The surface this binder covers is a patchwork of loops, a short stretch of strand and the sides of helices, where acidic and basic side chains lie among exposed aromatic rings. It belongs to ribosomal RNA small subunit methyltransferase I from Mycoplasmopsis pulmonis, and the binder is a nanobody of 119 residues.

The target sequence: MAKIYIVGTPIGNLSDITLRALETLKKVDYIACEDTRVSKILLNHYQINKPLFSYHKFNEKSKLNYIFELVESGSDVALISDSGMPVISDPGFLLIREAKKKNIDLEVIPGVSAFSMAFVKSSFPLPFSFLGFLNDKTGKRKNELKKLSAGISYISYVSKYKLIQTLKDLKEVFGLNVEVFLTRELTKKFENDYTGTIDEIIDQLGESIKGEFTLIFFIKQA

The starting nanobody: ELQLVESGGGLVQAGGSLTVSCAASGDISSIFSMGWSRQAPGKERELVAEIDANGFIFYADTVKGRFTISRDNAKNTLYLQMNSLKPEDTAMYYCAAYQFRDGELRAHWGQGTQVTVSG

Folding the sequences together gives this model.
């Protein structure tokens, strides 16, 4: 019976792909991904020549039935993201929910997740909560931060464009009652970690901020 | 800045044909996919056809077999050839381009071109 495979891919270092991910990508009939150009780099590196099409938040409603028709006609389909585990962001959640309603077989193939690696590196305490991305707008972001409970470690992905303002928002909302760990470019050549006060971290980052960031913060009891 | 300009819309009789086009200019280097969406009055915008950087083509079920998407990379122009038009195809047709810029997925839309099918 044909299946949908949710396949984890590397977050920066191509050597982080699992043997099961490679076996799966080589055996499926179709691969759905976000940016076909990005995914082509991984697939070419491992000499995987499969039909590849885009699947993202702007086309997922329209392409959902296409994927189900492929599976119902006997084709295996893999879903990958540009990096890491699919579905943690918006692309793929609708697919999984609707596949379950149709009793279509799903299999999750393990892979790297940036938030879990960042948490290990941070030494911050359990429990933790993964927030995904905080709101893009400062006012809404600060309101979301004010609702968070003390005594929990929070993990968020932050774009380079929002990093400084997000750090400033944390300082404004929590003052001295927040500890921060920031890591940049996980698994890549220029991977780097940042610790200290929020002001010290901002100074370390400088004016030319580049790369992908994972932010962890712990809210102290008042 | 990426700009998309649609043209070629108009009034056509049921059963007729029409081609709409979309010229892309500006920052086109990171476009990984382009497509056509349409919106009829009182309805949600729906994806009609899409072509990605690898040449994979998608069509909505409602237009499959009647519409053909293509692109001319030398002119940075996307086309939608619409044959066997039905009154149900009446809508504003929008060109879209999809880019990842610094890890963020962005959709860029043109102003739209009206297609009206009478009869």
């Amino acid at each position: 019976m044909a299946k949908i495979y949710i396949v984890g891919t590397p977050i920066g270092n191509l050597s982080d792909i699992t043997l099961r991910a490679l076996e799966t990508l080589k055996k499926v009939d179709y691969i759905a991904c976000e940016d076909t150009r990005v995914s082509k780099i991984l697939l070419n590196h491992y000499q995987i020549n499969k039909p590849l099409f885009s699947y993202h938040k702007f086309n997922e409603k329209s392409k959902l039935n296409y994927i189900f028709e492929l599976v119902e006609s006997g084709s295996d389909v893999a879903l990958i993201s540009d990096s890491g585990m699919p579905v943690i962001s918006d692309p793929g959640f609708l697919l999984i929910r609707e596949a379950k309603k149709k009793n279509i077989d799903l299999e999750v193939i393990p892979g790297v997740s940036a938030f879990s690696m960042a948490f290990v590196k941070s030494s911050f305490p359990l429990p933790f909560s993964f927030l995904g991305f905080l709101n893009d707008k400062t006012g809404k972001r600060k309101n979301e931060l004010k609702k968070l409970s003390a005594g929990i470690s929070y993990i968020s992905y932050v774009s380079k464009y929002k990093l400084i303002q997000t750090l400033k928002d944390l300082k404004e909302v929590f003052g001295l009652n927040v500890e921060v760990f920031l890591t940049r470019e996980l698994t890549k050549k220029f991977e780097n970690d940042y610790t200290g006060t929020i002001d010290e971290i901002i100074d370390q980052l400088g004016e030319s901020i580049k790369g992908e960031f994972t932010l962890i913060f712990f809210i102290k009891q008042a | 800045e990426l700009q998309l300009v649609e043209s070629g819309g108009g009034l056509v009789q049921a059963g007729g044909s029409l081609t709409v086009s979309c010229a892309a200019s500006g920052d086109i280097s990171s476009i990984f996919s382009m497509g056509w969406s349409r919106q009829a009055p009182g309805k949600e915008r729906e994806l009609v056809a899409e072509i990605d950087a690898n040449g994979f083509i998608f069509y909505a079920d409602t237009v499959k077999g009647r519409f053909t998407i293509s692109r001319d990379n030398a002119k940075n122009t996307l086309y939608l050839q619409m044959n066997s038009l039905k009154p149900e195809d009446t809508a504003m047709y929008y060109c879209a381009a999809y880019q990842f810029r610094d890890g963020e997925l962005r959709a860029h839309w043109g102003q739209g071109t009206q297609v009206t099918v009478s009869g």

Residues are numbered sequentially along each chain, not by an antibody scheme. Every structure and outcome here is a computed prediction, untested by experiment. Each mutant is compared with the parent sequence, meaning the best design up to that point.

What happens when we make F32N/R106Y, in CDR1 and CDR3? Predicted affinity increases. The binder's Phe32 lies against the target's Asp35, Arg37 and His56, a polar setting for a hydrophobic ring, whereas Asn32 hydrogen-bonds to the side chain and backbone of target Thr36. Binder position 106 only grazes the target's Phe58, before and after. The contacts point toward position 32, but the two mutations are not tested separately. Both are carried forward.

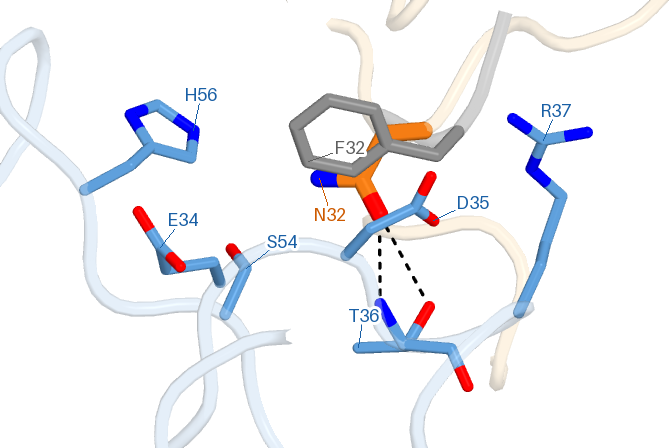
F32N near target Asp35, Thr36 and Arg37, with the old side chain gray, the new one orange and target residues blue. Here and below, any dashes link polar atoms that lie close in one sampled model; some don't hold up in repeat predictions, and the text doesn't count them.

Suppose the ring returns and its neighbor loses its side chain, in N32F/S33G? Predicted binding is about the same. Binder Phe32 trades the hydrogen bonds with target Thr36 for its earlier packing, and Gly33 gives up a faint contact with target Ser54 and His56. New hydrogen bonds from the binder's Asp52 and Asn54 may compensate. The parent sequence stays.

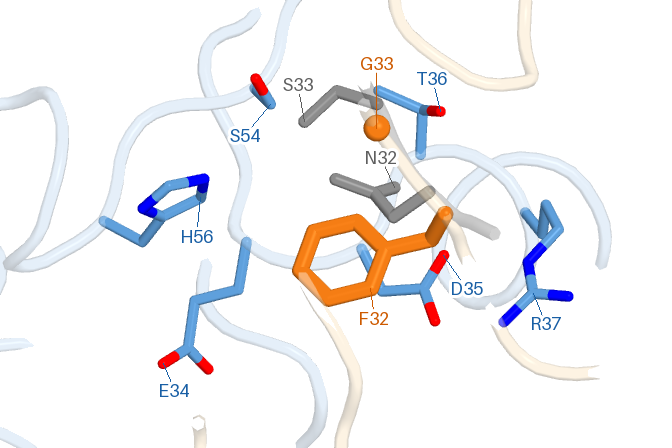
N32F/S33G beside target Thr36, Arg37, Ser54 and His56.

How does S33E/F100Y fare? This mutant is predicted to bind more tightly. Where the binder's Ser33 hardly reaches the target's Ser54 and His56, Glu33 hydrogen-bonds to both, as a longer side chain with two acceptor oxygens can. Binder Tyr100 keeps the ring's contact with target Asp35 and loses that with Glu34. The glutamate is a plausible source of the gain, though it is not isolated here, and both mutations enter the parent sequence.

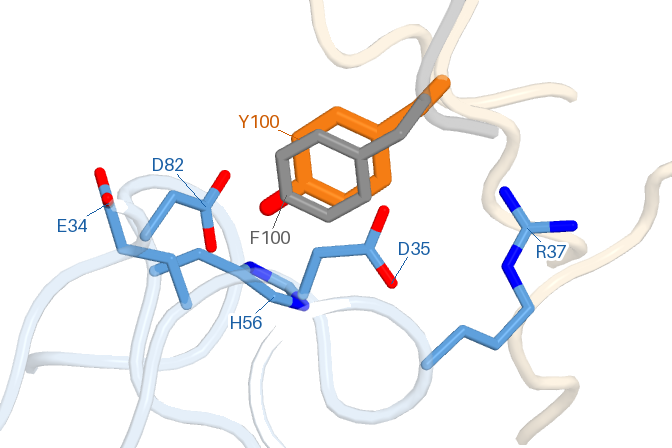
F100Y with target Glu34, Asp35 and Asp82.

What about a second acid next door, N32E? It is predicted to improve binding slightly. In the parent, binder Asn32 now hydrogen-bonds to the target's Asp35 and Arg37. Glu32 instead bonds to the backbone and side chain of target Thr36 and rests against Asp35 and Ser54. Meanwhile, binder Glu33 gains a hydrogen bond to target Asn59 and a salt bridge to Lys63. The nearby negative charge of Asp35 may offset part of the benefit. This mutant becomes the parent sequence.

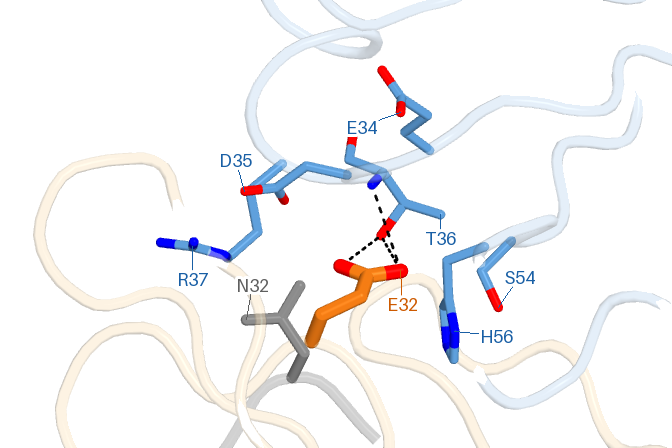
N32E among target Asp35, Thr36, Arg37 and Ser54.

And if we reverse that step while enlarging a CDR2 residue, with E32N/A53L? The score hardly moves. Binder Asn32 keeps a hydrogen bond to target Thr36, and Leu53 leans on target Arg37 as alanine does. The binder's Glu33 loses its links to target Asn59 and Lys63, but its Glu50 picks up Asn59. A tie fits the narrow margin between Glu32 and Asn32, and neither mutation is kept.

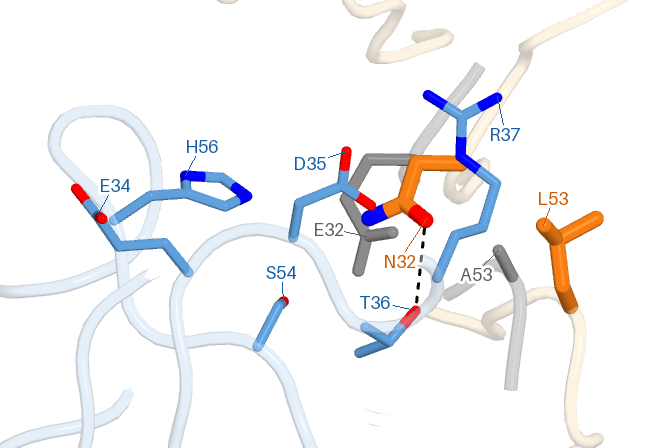
E32N/A53L near target Asp35, Thr36 and Arg37.

What follows from making two hydrophobic residues polar, in F58T/L105K? Predicted affinity decreases sharply. In the parent, the binder's Phe58 lies against target Ser62, Lys63 and Tyr66, while its Leu105 covers the target's His56 and Phe58. The mutant cannot be placed on the target with confidence, so there are no new contacts to read. Lost hydrophobic packing is a reasonable inference, with either or both mutations responsible.

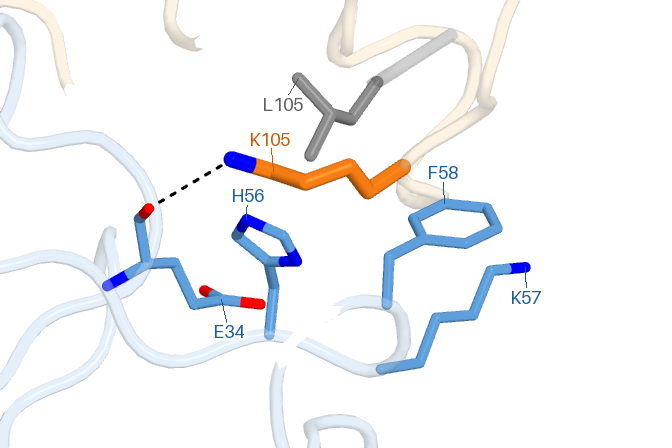
L105K beside the target's His56, Lys57 and Phe58.

Now take away two negative charges: what does E33Q/E50H do? It is predicted to impair binding severely, and again no reliable arrangement of the complex emerges. Binder Glu33 had joined target Ser54, His56, Asn59 and Lys63; glutamine can hydrogen-bond but cannot form the salt bridge. The binder's framework Glu50 only skims the target near Lys63. Negative charge probably matters here, although we cannot divide the loss between the mutations.

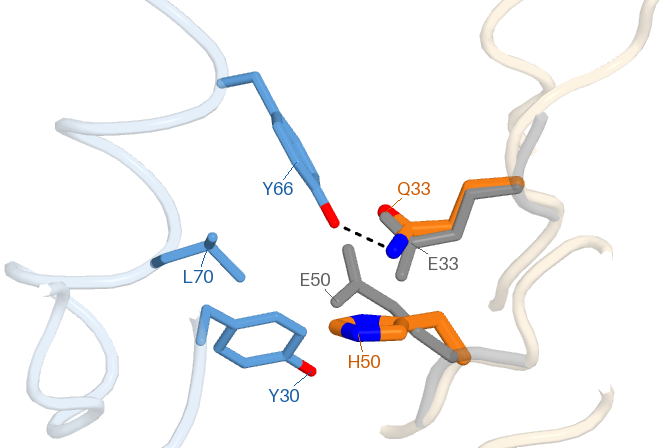
E33Q/E50H, with the parent binder laid onto the mutant's pose and target Tyr30, Tyr66 and Leu70 drawn.

Where does F56M/Y100H leave us? The mutant is far inferior by the score. Binder Phe56 sits against the target's Phe53 and Tyr66, whereas Met56 merely brushes target Pro51, Leu52 and Phe53. Binder His100 keeps the contact with target Asp35 and even adds a hydrogen bond to it. A flexible chain may be a poor substitute for a ring among rings, but the histidine could also contribute to the loss.

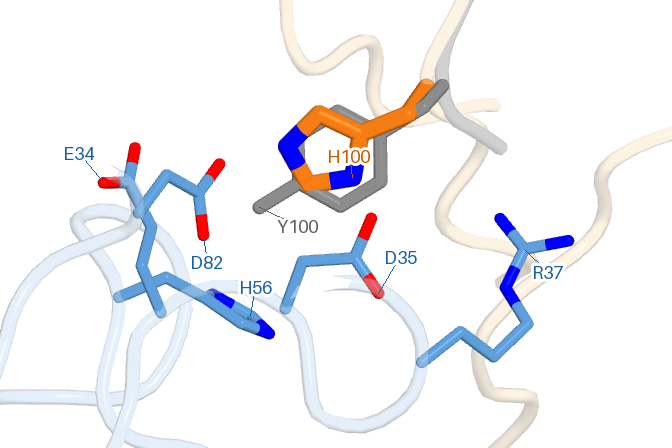
Y100H with target Asp35, His56 and Asp82.

What would you expect of N54S/D102I? Predicted affinity is essentially unchanged. The binder's new Ser54 loses asparagine's contact with target Lys40, but still touches Thr36 and bonds to the backbone of Leu52. Binder Ile102 lies against target Tyr161 without the hydrogen bond that aspartate makes. Neither lost bond appears essential, and the parent sequence is retained.

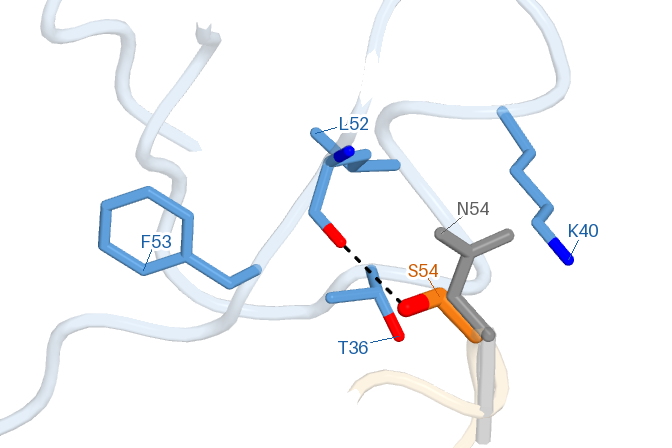
N54S near target Thr36, Lys40 and Leu52.

How do the adjacent mutations A53Q/N54I turn out? Together they are predicted to impair binding. Binder Gln53 hydrogen-bonds to target Thr36, leaving the contact that Ala53 has with Arg37. Binder Ile54 still touches target Thr36 and Leu52, but its side chain cannot bond to Lys40 or the Leu52 backbone. These losses may outweigh the new bond, though the contacts do not single out a cause.

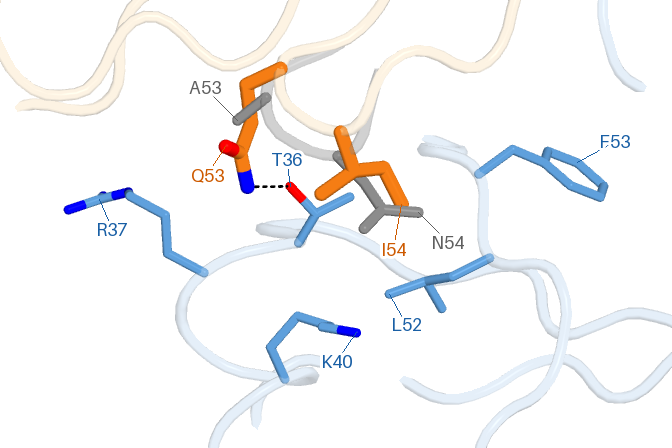
A53Q/N54I beside target Thr36, Arg37, Lys40 and Leu52.

What if CDR3 becomes more positive, through Y100R/D102G? This mutant is predicted to bind much more weakly. Binder Arg100 forms salt bridges with the target's Asp35 and Asp82, where tyrosine simply rests on Asp35, while Gly102 all but loses target Tyr161. Elsewhere, binder Glu33 lets go of target Asn59. Perhaps glycine loosens the loop, or the charges cost too much to strip of water. New salt bridges alone do not guarantee a better prediction.

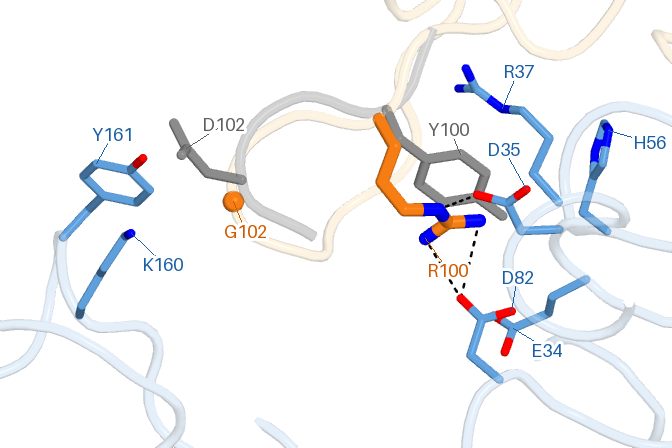
Y100R/D102G with target Asp35, Asp82 and Tyr161.

Does N54M, on its own, make a difference? By the score, hardly any. Binder Met54 gives up asparagine's hydrogen bonds to target Lys40 and the Leu52 backbone, and lies along Thr36, Arg37 and Lys40. Packing seems able to stand in for those bonds, so their loss alone is unlikely to explain A53Q/N54I. The parent keeps Asn54.

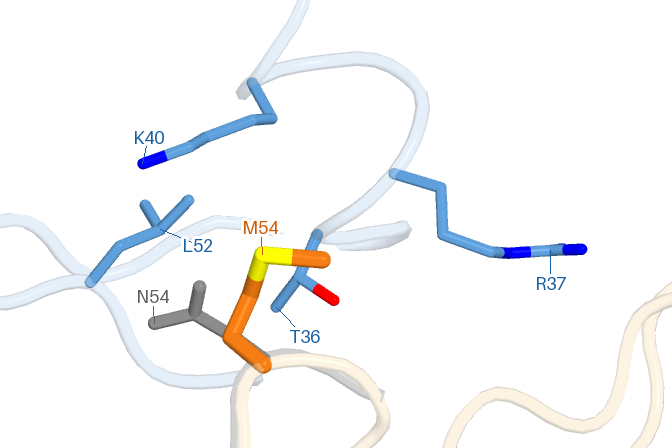
N54M among target Thr36, Arg37, Lys40 and Leu52.

What comes of a shorter acid and a proline, E32D/D52P? Predicted affinity falls a long way. Binder Asp32 retains the hydrogen bonds to target Thr36 but no longer rests against Ser54. Binder Pro52 scarcely meets the target, losing the bond from Asp52 to the backbone of target Ser54, and binder Glu33 parts from target Asn59 and Lys63. Proline also restricts the backbone and may distort CDR2.

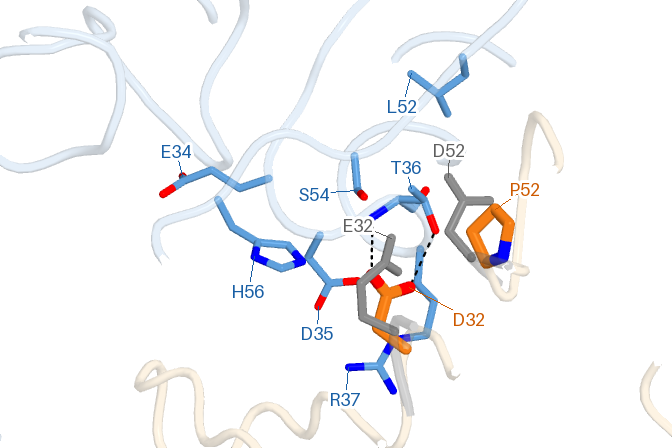
E32D/D52P near target Asp35, Thr36 and Ser54.

How do two mutations we have already met behave together, as N54S/F56M? The mutant is inferior by the score. Serine at binder position 54 again holds the backbone of target Leu52 and loses Lys40. Binder Met56 reaches target Phe53 but not Tyr66. Since the serine is tolerated in another pairing and both Met56 mutants lose ground, suspicion falls on the missing ring.

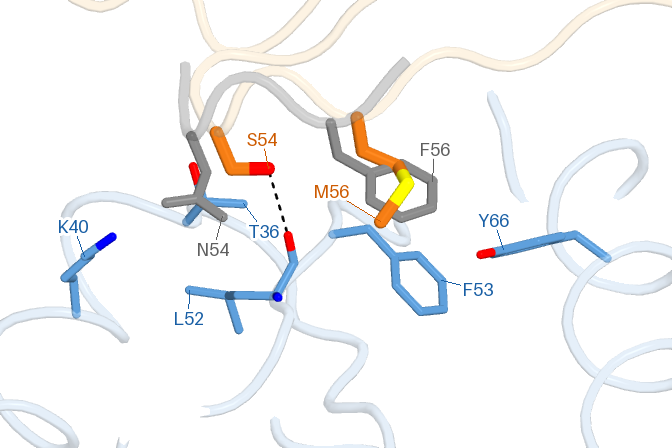
N54S/F56M with target Lys40, Leu52, Phe53 and Tyr66.

And E32D by itself? It is predicted to bind more weakly. Here binder Asp32 forms a salt bridge with target Arg37, abandoning glutamate's hydrogen bonds to Thr36 while staying close to the negative Asp35. Binder Glu33 again loses target Asn59 and Lys63. Asparagine is equally short and does nearly as well as glutamate, so the likely lesson is that a negative charge here needs the longer side chain.

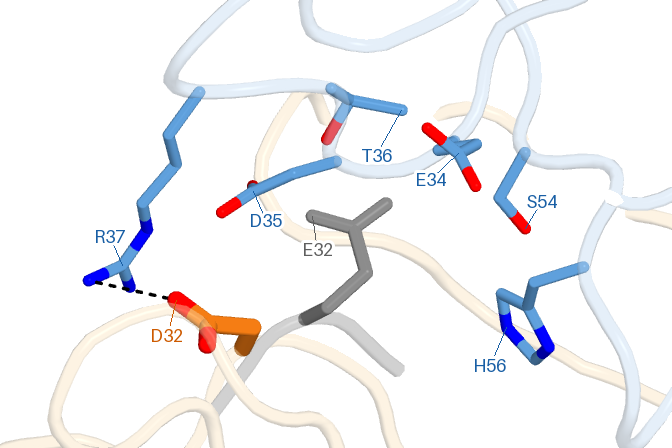
E32D beside target Asp35, Thr36 and Arg37.

What does one added hydroxyl do, in F56Y? Predicted binding stays level. Binder Tyr56 preserves the packing against the target's Phe53 and Tyr66 and adds a hydrogen bond to Tyr66. That bond may merely replace one to water, while the ring appears to be what counts. Phe56 remains in the parent sequence.

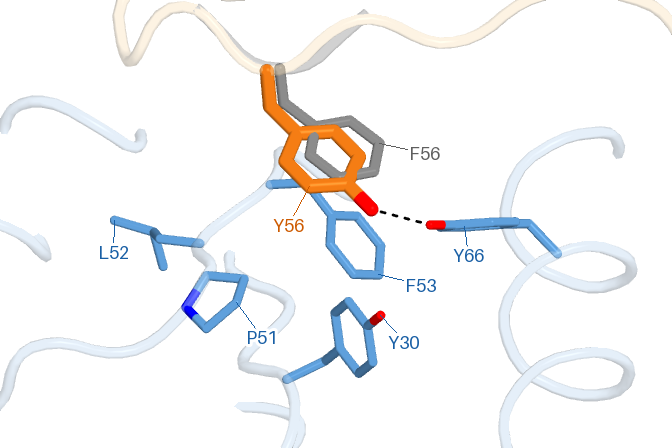
F56Y with target Phe53 and Tyr66.

What is the effect of A53N/Y106L? The mutant ties with the parent by the score and is not adopted. Binder Asn53 contacts target Arg37 just as alanine does, and binder Leu106, like tyrosine, only grazes the target's Phe58. Both positions seem to allow some variety.

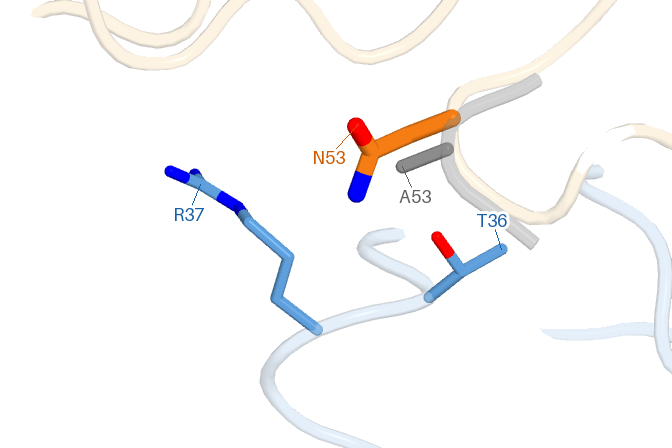
A53N near target Thr36 and Arg37.

The best design overall is therefore the parent sequence established by N32E. It differs from the start by F32E/S33E/F100Y/R106Y and is predicted to bind far more tightly, with moderate confidence in the modelled interface.

Its sequence: ELQLVESGGGLVQAGGSLTVSCAASGDISSIEEMGWSRQAPGKERELVAEIDANGFIFYADTVKGRFTISRDNAKNTLYLQMNSLKPEDTAMYYCAAYQYRDGELYAHWGQGTQVTVSG

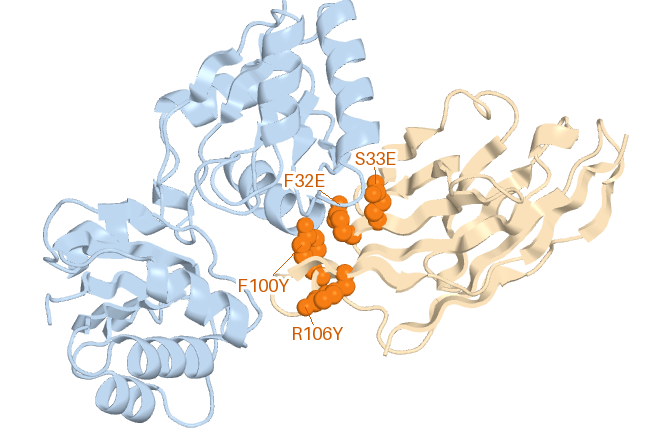
The final complex, with the target pale blue, the binder pale orange and side chains that differ from the start as orange spheres.

So what does this target want from a binder? In CDR1, the predictions favor glutamate at position 33, reaching the target's Ser54, His56, Asn59 and Lys63, and glutamate at 32, bonding to target Thr36, with asparagine close behind. In CDR2, they favor phenylalanine or tyrosine at 56, against target Phe53 and Tyr66. They also support keeping the binder's Asp52 for the backbone of target Ser54, its Phe58 and Leu105 for hydrophobic packing, its Tyr100 against target Asp35, and a side chain at 102 that reaches target Tyr161. Much of this evidence, including that for Glu33, comes from paired mutations.

Binder positions 53, 54 and 106 are more forgiving, though Gln53 with Ile54 is disfavored. The predictions argue against aspartate at 32 and, less directly, against proline at 52, methionine at 56, and arginine at 100 with glycine at 102. They favor a binder that keeps its acids at 33 and 50 near the target's Lys63 and meets the target's aromatic patches with hydrophobic side chains at 56, 58 and 105.